Antibody Fv variants against a non-specific lipid-transfer protein

The target was a non-specific lipid-transfer protein from Juglandaceae: MERKTNLMAFGLMMMLLILSATTARADLCQDALKSLMPCFAFLTGFSPPPPNAGCCQGAQDVLNKATTSADRKALCVCFKNVIGQGGILPDRAEQLPELCNVKTPVPIRSDVDCDKL

The starting Fv, numbered sequentially along each chain, was: VH: EVQLLESGGGLVQPGGSLRLSCAASGFTSDNVILSWVRQAPGKGLEWVSSIDGIQGDTYYADSVKGRFTISRDNSKNTLYLQMNSLRAEDTAVYYCARTSLLPPSPNESSSVWGQGTTVTVSS VL: QAVLTQPASLSASPGASASLTCTLRSGYNVGDYFIYWYQQKPGSPPQYLLRYLSDSGKQQGSGVPSRFSGSKDASANAGILLISGLQSEDEADYYCMITKDYIGVFGGGTKLTVL

Predicted structure:
Amino acid sequence: MERKTNLMAFGLMMMLLILSATTARADLCQDALKSLMPCFAFLTGFSPPPPNAGCCQGAQDVLNKATTSADRKALCVCFKNVIGQGGILPDRAEQLPELCNVKTPVPIRSDVDCDKL
Amino acid sequence: EVQLLESGGGLVQPGGSLRLSCAASGFTSDNVILSWVRQAPGKGLEWVSSIDGIQGDTYYADSVKGRFTISRDNSKNTLYLQMNSLRAEDTAVYYCARTSLLPPSPNESSSVWGQGTTVTVSS
Amino acid sequence: QAVLTQPASLSASPGASASLTCTLRSGYNVGDYFIYWYQQKPGSPPQYLLRYLSDSGKQQGSGVPSRFSGSKDASANAGILLISGLQSEDEADYYCMITKDYIGVFGGGTKLTVL
Repeated sequence: MERKTNLMAFGLMMMLLILSATTARADLCQDALKSLMPCFAFLTGFSPPPPNAGCCQGAQDVLNKATTSADRKALCVCFKNVIGQGGILPDRAEQLPELCNVKTPVPIRSDVDCDKL
Repeated sequence: EVQLLESGGGLVQPGGSLRLSCAASGFTSDNVILSWVRQAPGKGLEWVSSIDGIQGDTYYADSVKGRFTISRDNSKNTLYLQMNSLRAEDTAVYYCARTSLLPPSPNESSSVWGQGTTVTVSS
Repeated sequence: QAVLTQPASLSASPGASASLTCTLRSGYNVGDYFIYWYQQKPGSPPQYLLRYLSDSGKQQGSGVPSRFSGSKDASANAGILLISGLQSEDEADYYCMITKDYIGVFGGGTKLTVL
């Protein structure tokens, strides 16, 4: 009984740890998207080029938060999913780092392999 | 499904005031632009005012700047247009409109208009 | 000078195509803007048809038939709404719109008559 109980508790604990890690990556994505909110008029075409200063500051803030390979992969998946939903113009998303003078190792495209970052 | 319903129109004398309301259902208010658009009798569409759902910044056409105030109450999911110092040229059907800045959720339309409410400014 | 100029009226036969133009004033580059298109029938609010920036940046409104399409003529600095296979219910007023910094601007509208 105690061995079966210990194995079930271990399995449940491993499940909770996996769910917690997934939630932590979702938090990074949400924080990045909040920082990029000033970009959405440009990204959706509601405003013409160039992106405004608030947008470019937000892009720099996201870059400053992406310090590990895991962070960069998580953001890559985050951006790929958002662009894939539509509404955001792929060409504008791809041009954003250059237009804001932000050098990012995270590609902003729907066709990227995020595992090769 | 997103639906918009305007109210608060009516007959008012020049120099008077009205407050228009636009009740929204079926959507969250974040990541949208909410607008008032008017149409004078027999005329075309004229953008009046907008408020963004992200930062709450407000924007006005030159013809209404200083007289009209757009606002929203997120707790009631309602958009308002306070119209002061009304003039005859403000006579129109006033439409509430909503545009999503991000991809809409499965139960949201990307662009929605209400049915309109009529404002008549006449002495 | 109006920012957006539309012809006041256009007539076309059932089954034909209509090409509605929305010309931007000098100082505006049509390539930089989504051109939004709206249809309005008498006694009804406007309805969103589509928006067009480019072939990779466009959106058809929900339930809008594919015979409605957007394009641009860069040499004329104009957005274009093409309606193919015209039907009698396409008779309406058509408005174009652009946005800049959350400020909207409408064209004067085109009355399409289907004869």

All structures and binding effects were computed, and experiments might show otherwise.

With heavy-chain L101F and light-chain R51F/G57S, the first trial, predicted affinity fell sharply. Heavy-chain L101 had rested against target F46, whereas the two light-chain residues had made little or no contact. Phenylalanine may have crowded that site, but the variant could not be placed reliably and no edit was isolated.

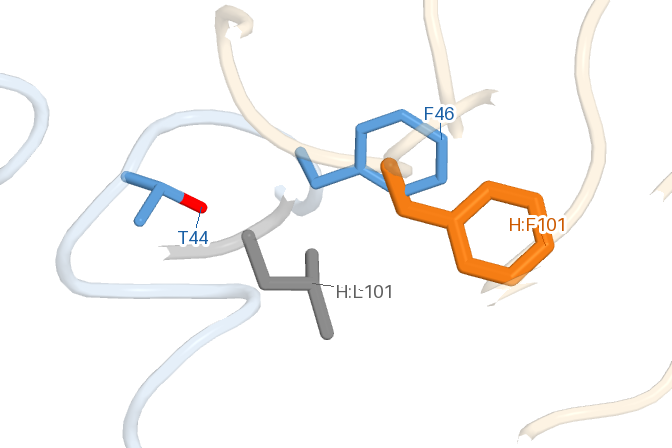
Heavy-chain L101F on the earlier pose, with the old side chain gray, the new one orange and target T44 and F46 blue. Only one of the repeated predictions is pictured each time, with dashes for its possible hydrogen bonds; the text counts only contacts that most of the models share.

The next variant, heavy-chain I33L with light-chain T99N/Y102T, was predicted to be the weaker binder. All three original residues had touched target F46; light-chain T99 also hydrogen-bonded to its backbone, and Y102 reached target A41. No dependable pose emerged, but disturbed packing around F46 was a plausible cause.

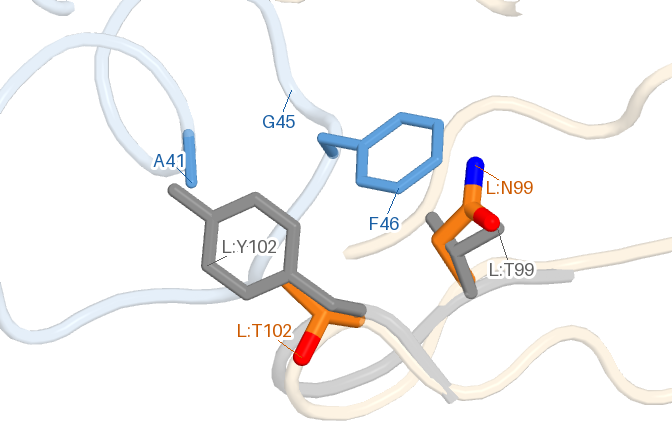
Light-chain T99N/Y102T on the earlier pose, with target A41, G45 and F46.

For light-chain D32G/S56K, the predicted advantage lay with the working design, still the starting Fv. D32 had touched target P49 and made a backbone hydrogen bond to R92, while S56 had hydrogen-bonded to target D91. The new pose was uncertain, though a more positive surface near target R92 may have been unfavourable.

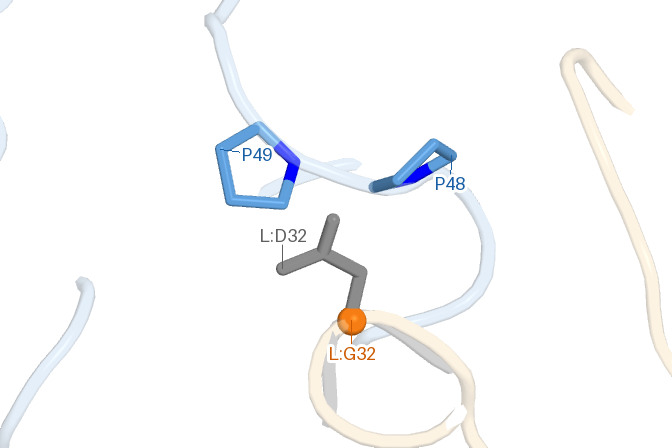
Light-chain D32G on the earlier pose, with target P48 and P49.

Under light-chain T99L, the modelled interaction was disfavoured. Threonine had both touched target F46 and hydrogen-bonded to its backbone. Leucine lacks the hydroxyl for that bond, a likely cost, although the variant had no reliable pose.

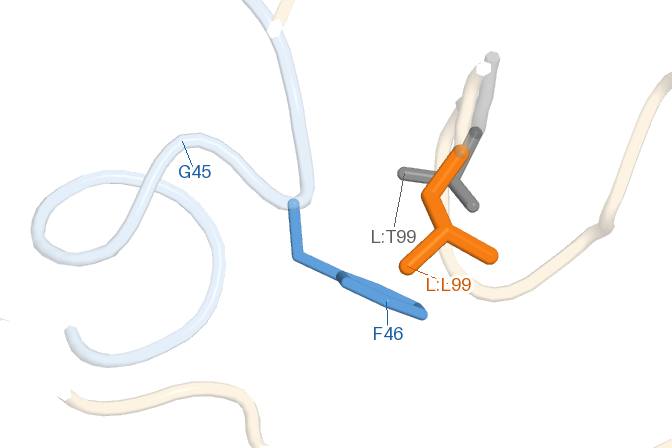
Light-chain T99L on the earlier pose, with target G45 and F46.

With light-chain D101S, the Fv was predicted to grip the target less well. Aspartate had bonded to target S47 through its backbone, as serine could in principle. With the variant's placement unresolved, the contacts did not explain the loss.

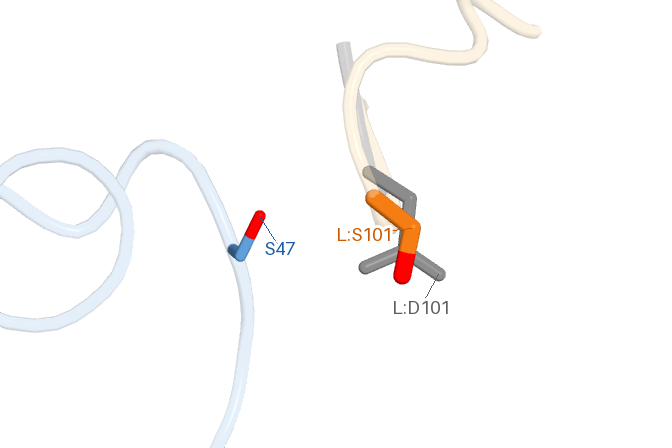
Light-chain D101S beside target S47.

Light-chain D101E gave a better predicted binder and became the working design. The pose shifted, the backbone bond to target S47 persisted, and glutamate added a hydrogen bond to target N52. Its extra methylene probably supplied the necessary reach.

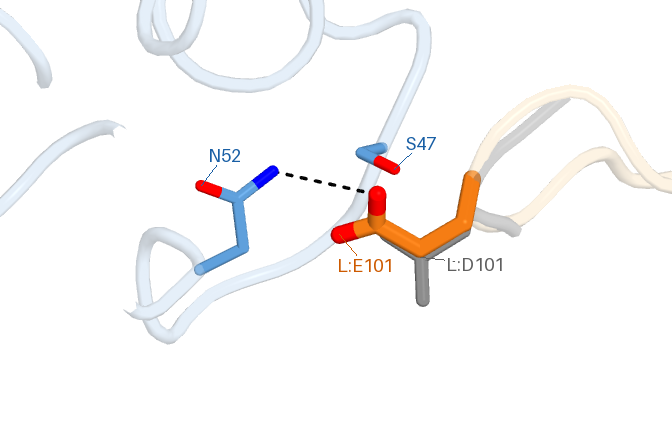
Light-chain D101E with target S47 and N52, the old binder overlaid on the new pose.

After heavy-chain T99F and light-chain D32M/T99M, expected affinity dropped steeply. Both threonines had contacted target F46, and light-chain D32 had lain against target P48 and P49. No trustworthy pose resulted; added bulk and loss of the light-chain threonine's hydroxyl may both have contributed.

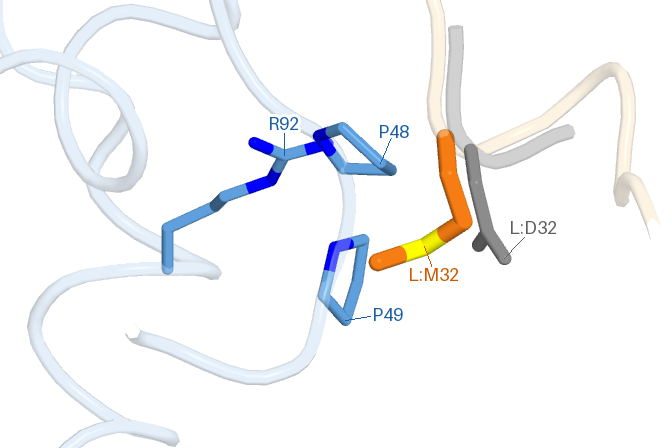
Light-chain D32M on the earlier pose, with target P48, P49 and R92.

The heavy-chain I33V/P103G variant was computed to be the stronger binder, and both edits were carried forward. Valine kept the contact with target F46. Glycine exchanged proline's packing on target G86 and G87 for a hydrogen bond between its backbone and that of G86, perhaps through greater flexibility. In the shifted pose, heavy-chain Q55 also met target M37. Neither edit could be credited alone.

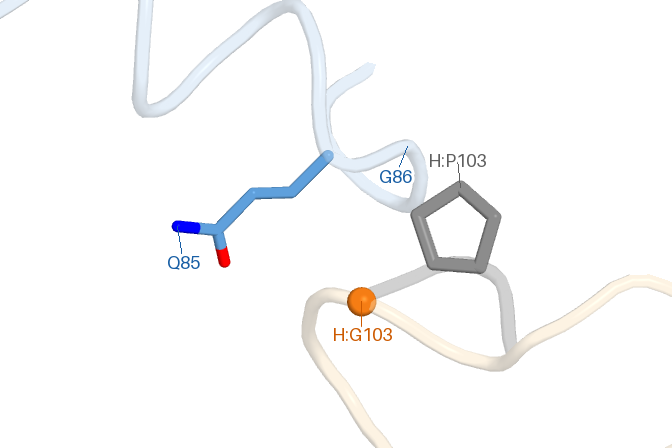
Heavy-chain P103G with target Q85 and G86, the old binder overlaid on the new pose.

Between heavy-chain L101I/L102K and the working design, the predicted advantage went to the latter. L101 had touched target T44 and F46, and L102 target F40 and I88. Neither replacement held a steady contact, and the bond to target G86 disappeared, suggesting that this largely nonpolar patch suited the leucines.

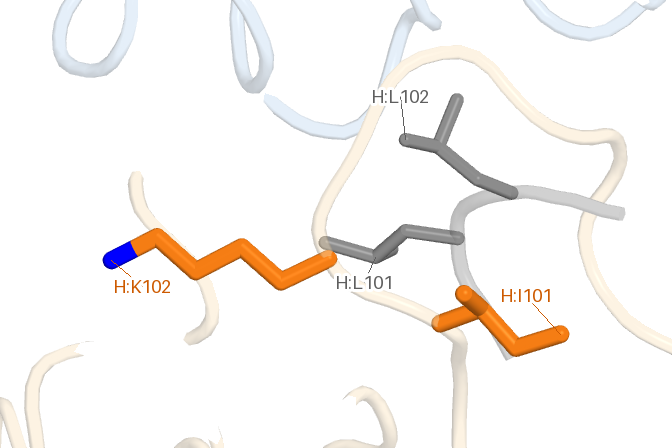
Heavy-chain L101I/L102K, the old binder overlaid on the new pose.

Under light-chain G57V, predicted binding was essentially unaffected, and the edit was not kept. Valine, like glycine, only grazed target L89. Light-chain K100 and Y102 gained hydrogen bonds to the target backbone, possibly offset by light-chain L53 losing its contact with L89.

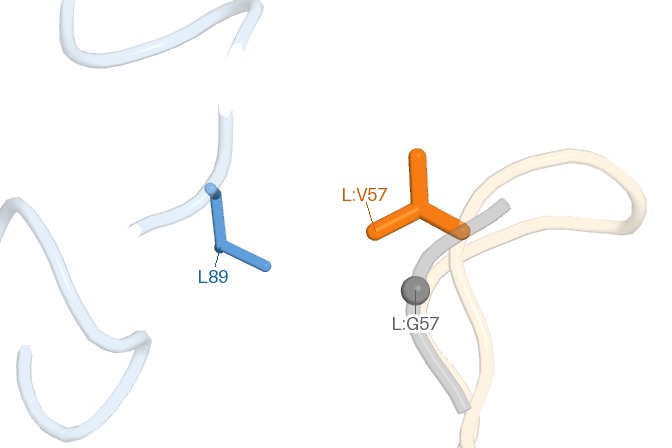
Light-chain G57V beside target L89.

With heavy-chain L101N and light-chain E101Y/Y102Q, the modelled grip was far poorer. Polar amides replaced two side chains that had covered target F46, and the glutamate bonding to target S47 and N52 was removed. Any of these could have mattered, and the binding geometry remained undetermined.

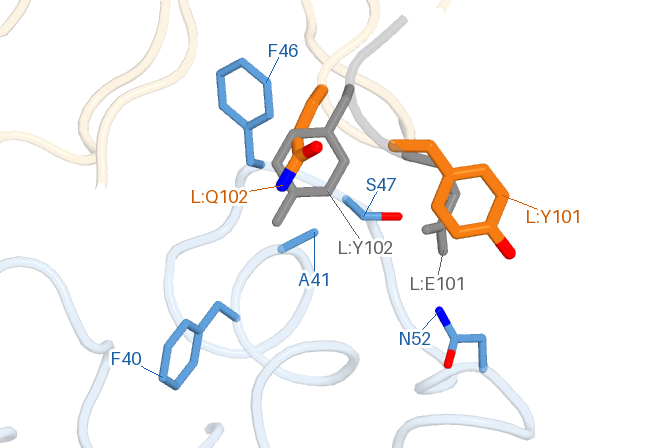
Light-chain E101Y/Y102Q on the earlier pose, with target F40, A41, F46, S47 and N52.

Heavy-chain V33L/L101T gave a much poorer predicted binder. Position 33 still touched target F46, but threonine merely brushed target T44, where leucine had engaged both. Despite new contacts elsewhere, the bond to target G86 and some light-chain packing were lost. Threonine may have been too short, although its effect was not isolated.

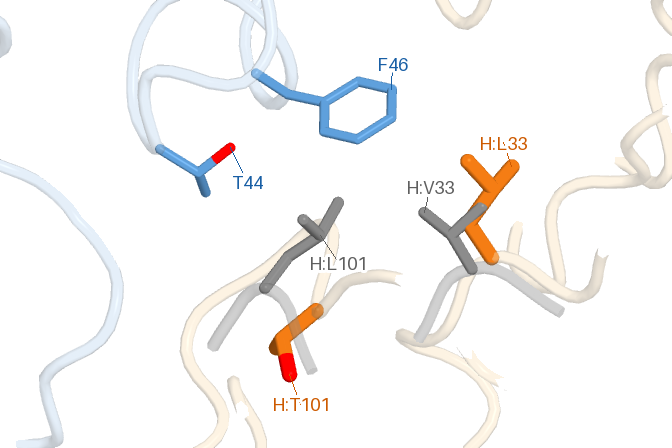
Heavy-chain V33L/L101T beside target T44 and F46.

Following heavy-chain Q55M/L102N and light-chain K100S, predicted affinity decreased greatly. The pose moved, heavy-chain position 55 left target M37, and position 102 gave up target F40 and I88 for a glancing contact with F46. Light-chain serine only skimmed target P48, where lysine had packed. The combined loss of nonpolar contact was the probable cause.

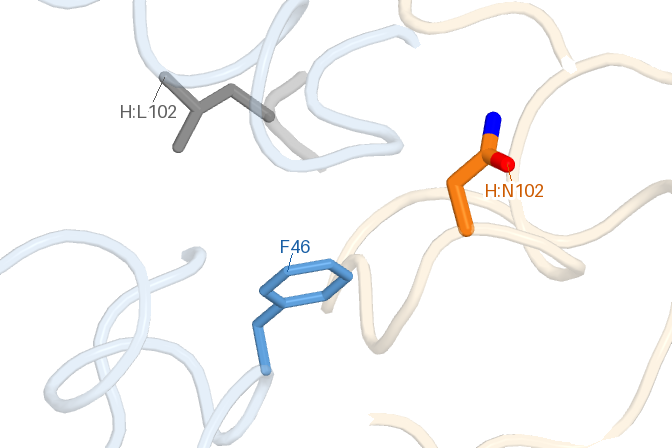
Heavy-chain L102N with target F46, the old binder overlaid on the new pose.

The variant combining heavy-chain G103P with light-chain F34Y/G57V was predicted to bind more strongly and became the working design. The restored proline traded the bond to target G86 for packing on G87, which heavy-chain L102 now also touched. Light-chain Y34 kept target G45 but left L89, against which V57 now settled. Since G57V alone had been neutral, the gain presumably depended on the other edits or on the combination.

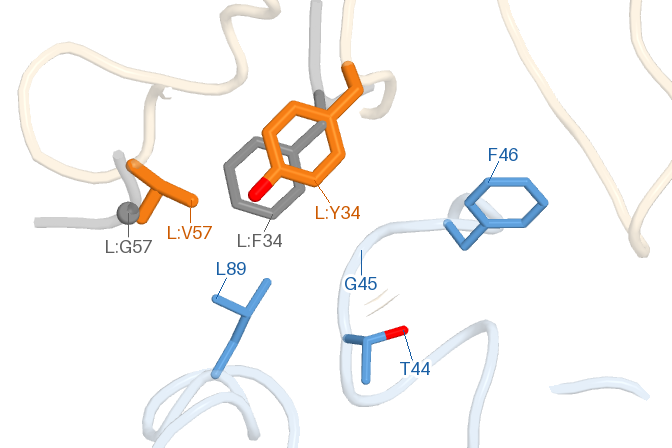
Light-chain F34Y/G57V with target T44, G45, F46 and L89.

Against heavy-chain I54L with light-chain E101R, the working design held a large predicted advantage. Isoleucine had contacted target M37 and F40, and glutamate had bonded to target S47 and N52. Arginine's side chain cannot accept hydrogen bonds as glutamate's does, but without a credible pose the altered shape at heavy-chain 54 was also suspect.

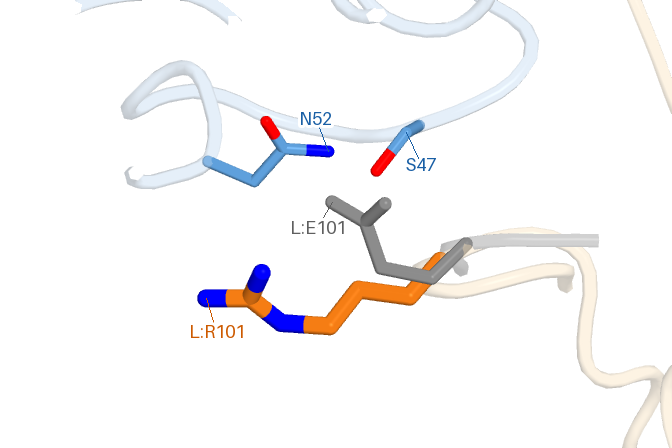
Light-chain E101R on the earlier pose, with target S47 and N52.

Under heavy-chain T99R, the computed interaction was strongly disfavoured. Arginine still touched target F46, but heavy-chain N31 and L102 lost target F40, and heavy-chain Q55 lost target P38. The long, charged side chain apparently unsettled the surrounding fit.

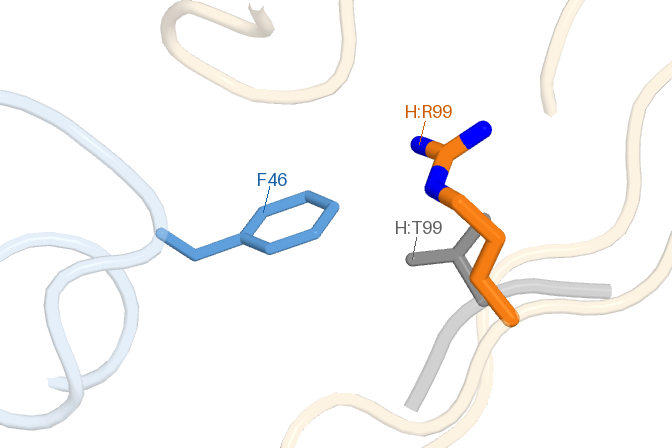
Heavy-chain T99R beside target F46.

With heavy-chain T99L, the Fv was expected to hold the target far less well. Leucine lost threonine's contact with target F46 and the pose shifted, so that heavy-chain I54 left target F40 and met F10. Together with the arginine result, this suggested little room for a larger side chain, charged or not.

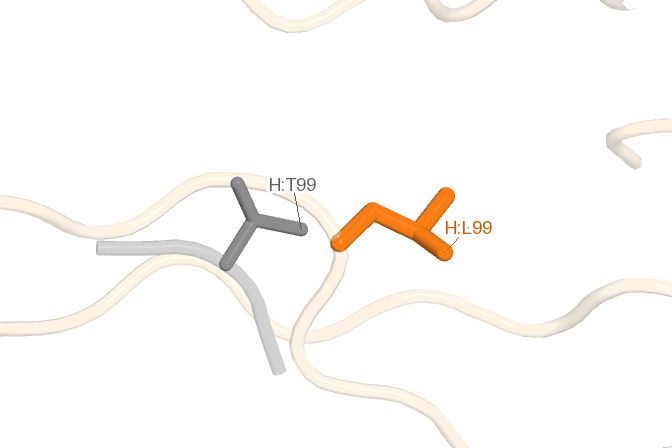
Heavy-chain T99L, the old binder overlaid on the new pose.

The best design overall carried heavy-chain I33V and light-chain F34Y/G57V/D101E, and was predicted to bind far better than the start: VH: EVQLLESGGGLVQPGGSLRLSCAASGFTSDNVVLSWVRQAPGKGLEWVSSIDGIQGDTYYADSVKGRFTISRDNSKNTLYLQMNSLRAEDTAVYYCARTSLLPPSPNESSSVWGQGTTVTVSS VL: QAVLTQPASLSASPGASASLTCTLRSGYNVGDYYIYWYQQKPGSPPQYLLRYLSDSVKQQGSGVPSRFSGSKDASANAGILLISGLQSEDEADYYCMITKEYIGVFGGGTKLTVL

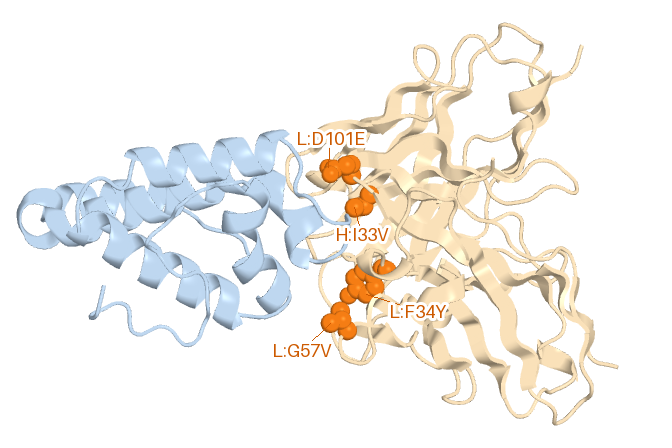
The final complex, with the target pale blue, the binder pale orange and side chains differing from the start as orange spheres.

The predictions favoured a close fit around target F46: compact V33 and T99 in the heavy chain, and hydroxyl-bearing T99 and aromatic Y102 in the light chain. Heavy-chain I54, L101 and L102 supplied nonpolar cover for target M37, F40 and T44, although these positions were varied only alongside others. Glutamate was preferred at light-chain 101, where it reached target S47 and N52. At the margins, light-chain D32 met target P48, P49 and R92, light-chain Y34 and V57 met target G45 and L89, and heavy-chain P103 met target G87. The predictions argued against enlarging either T99, making the heavy-chain leucines polar, or giving up the light-chain glutamate's hydrogen bonds.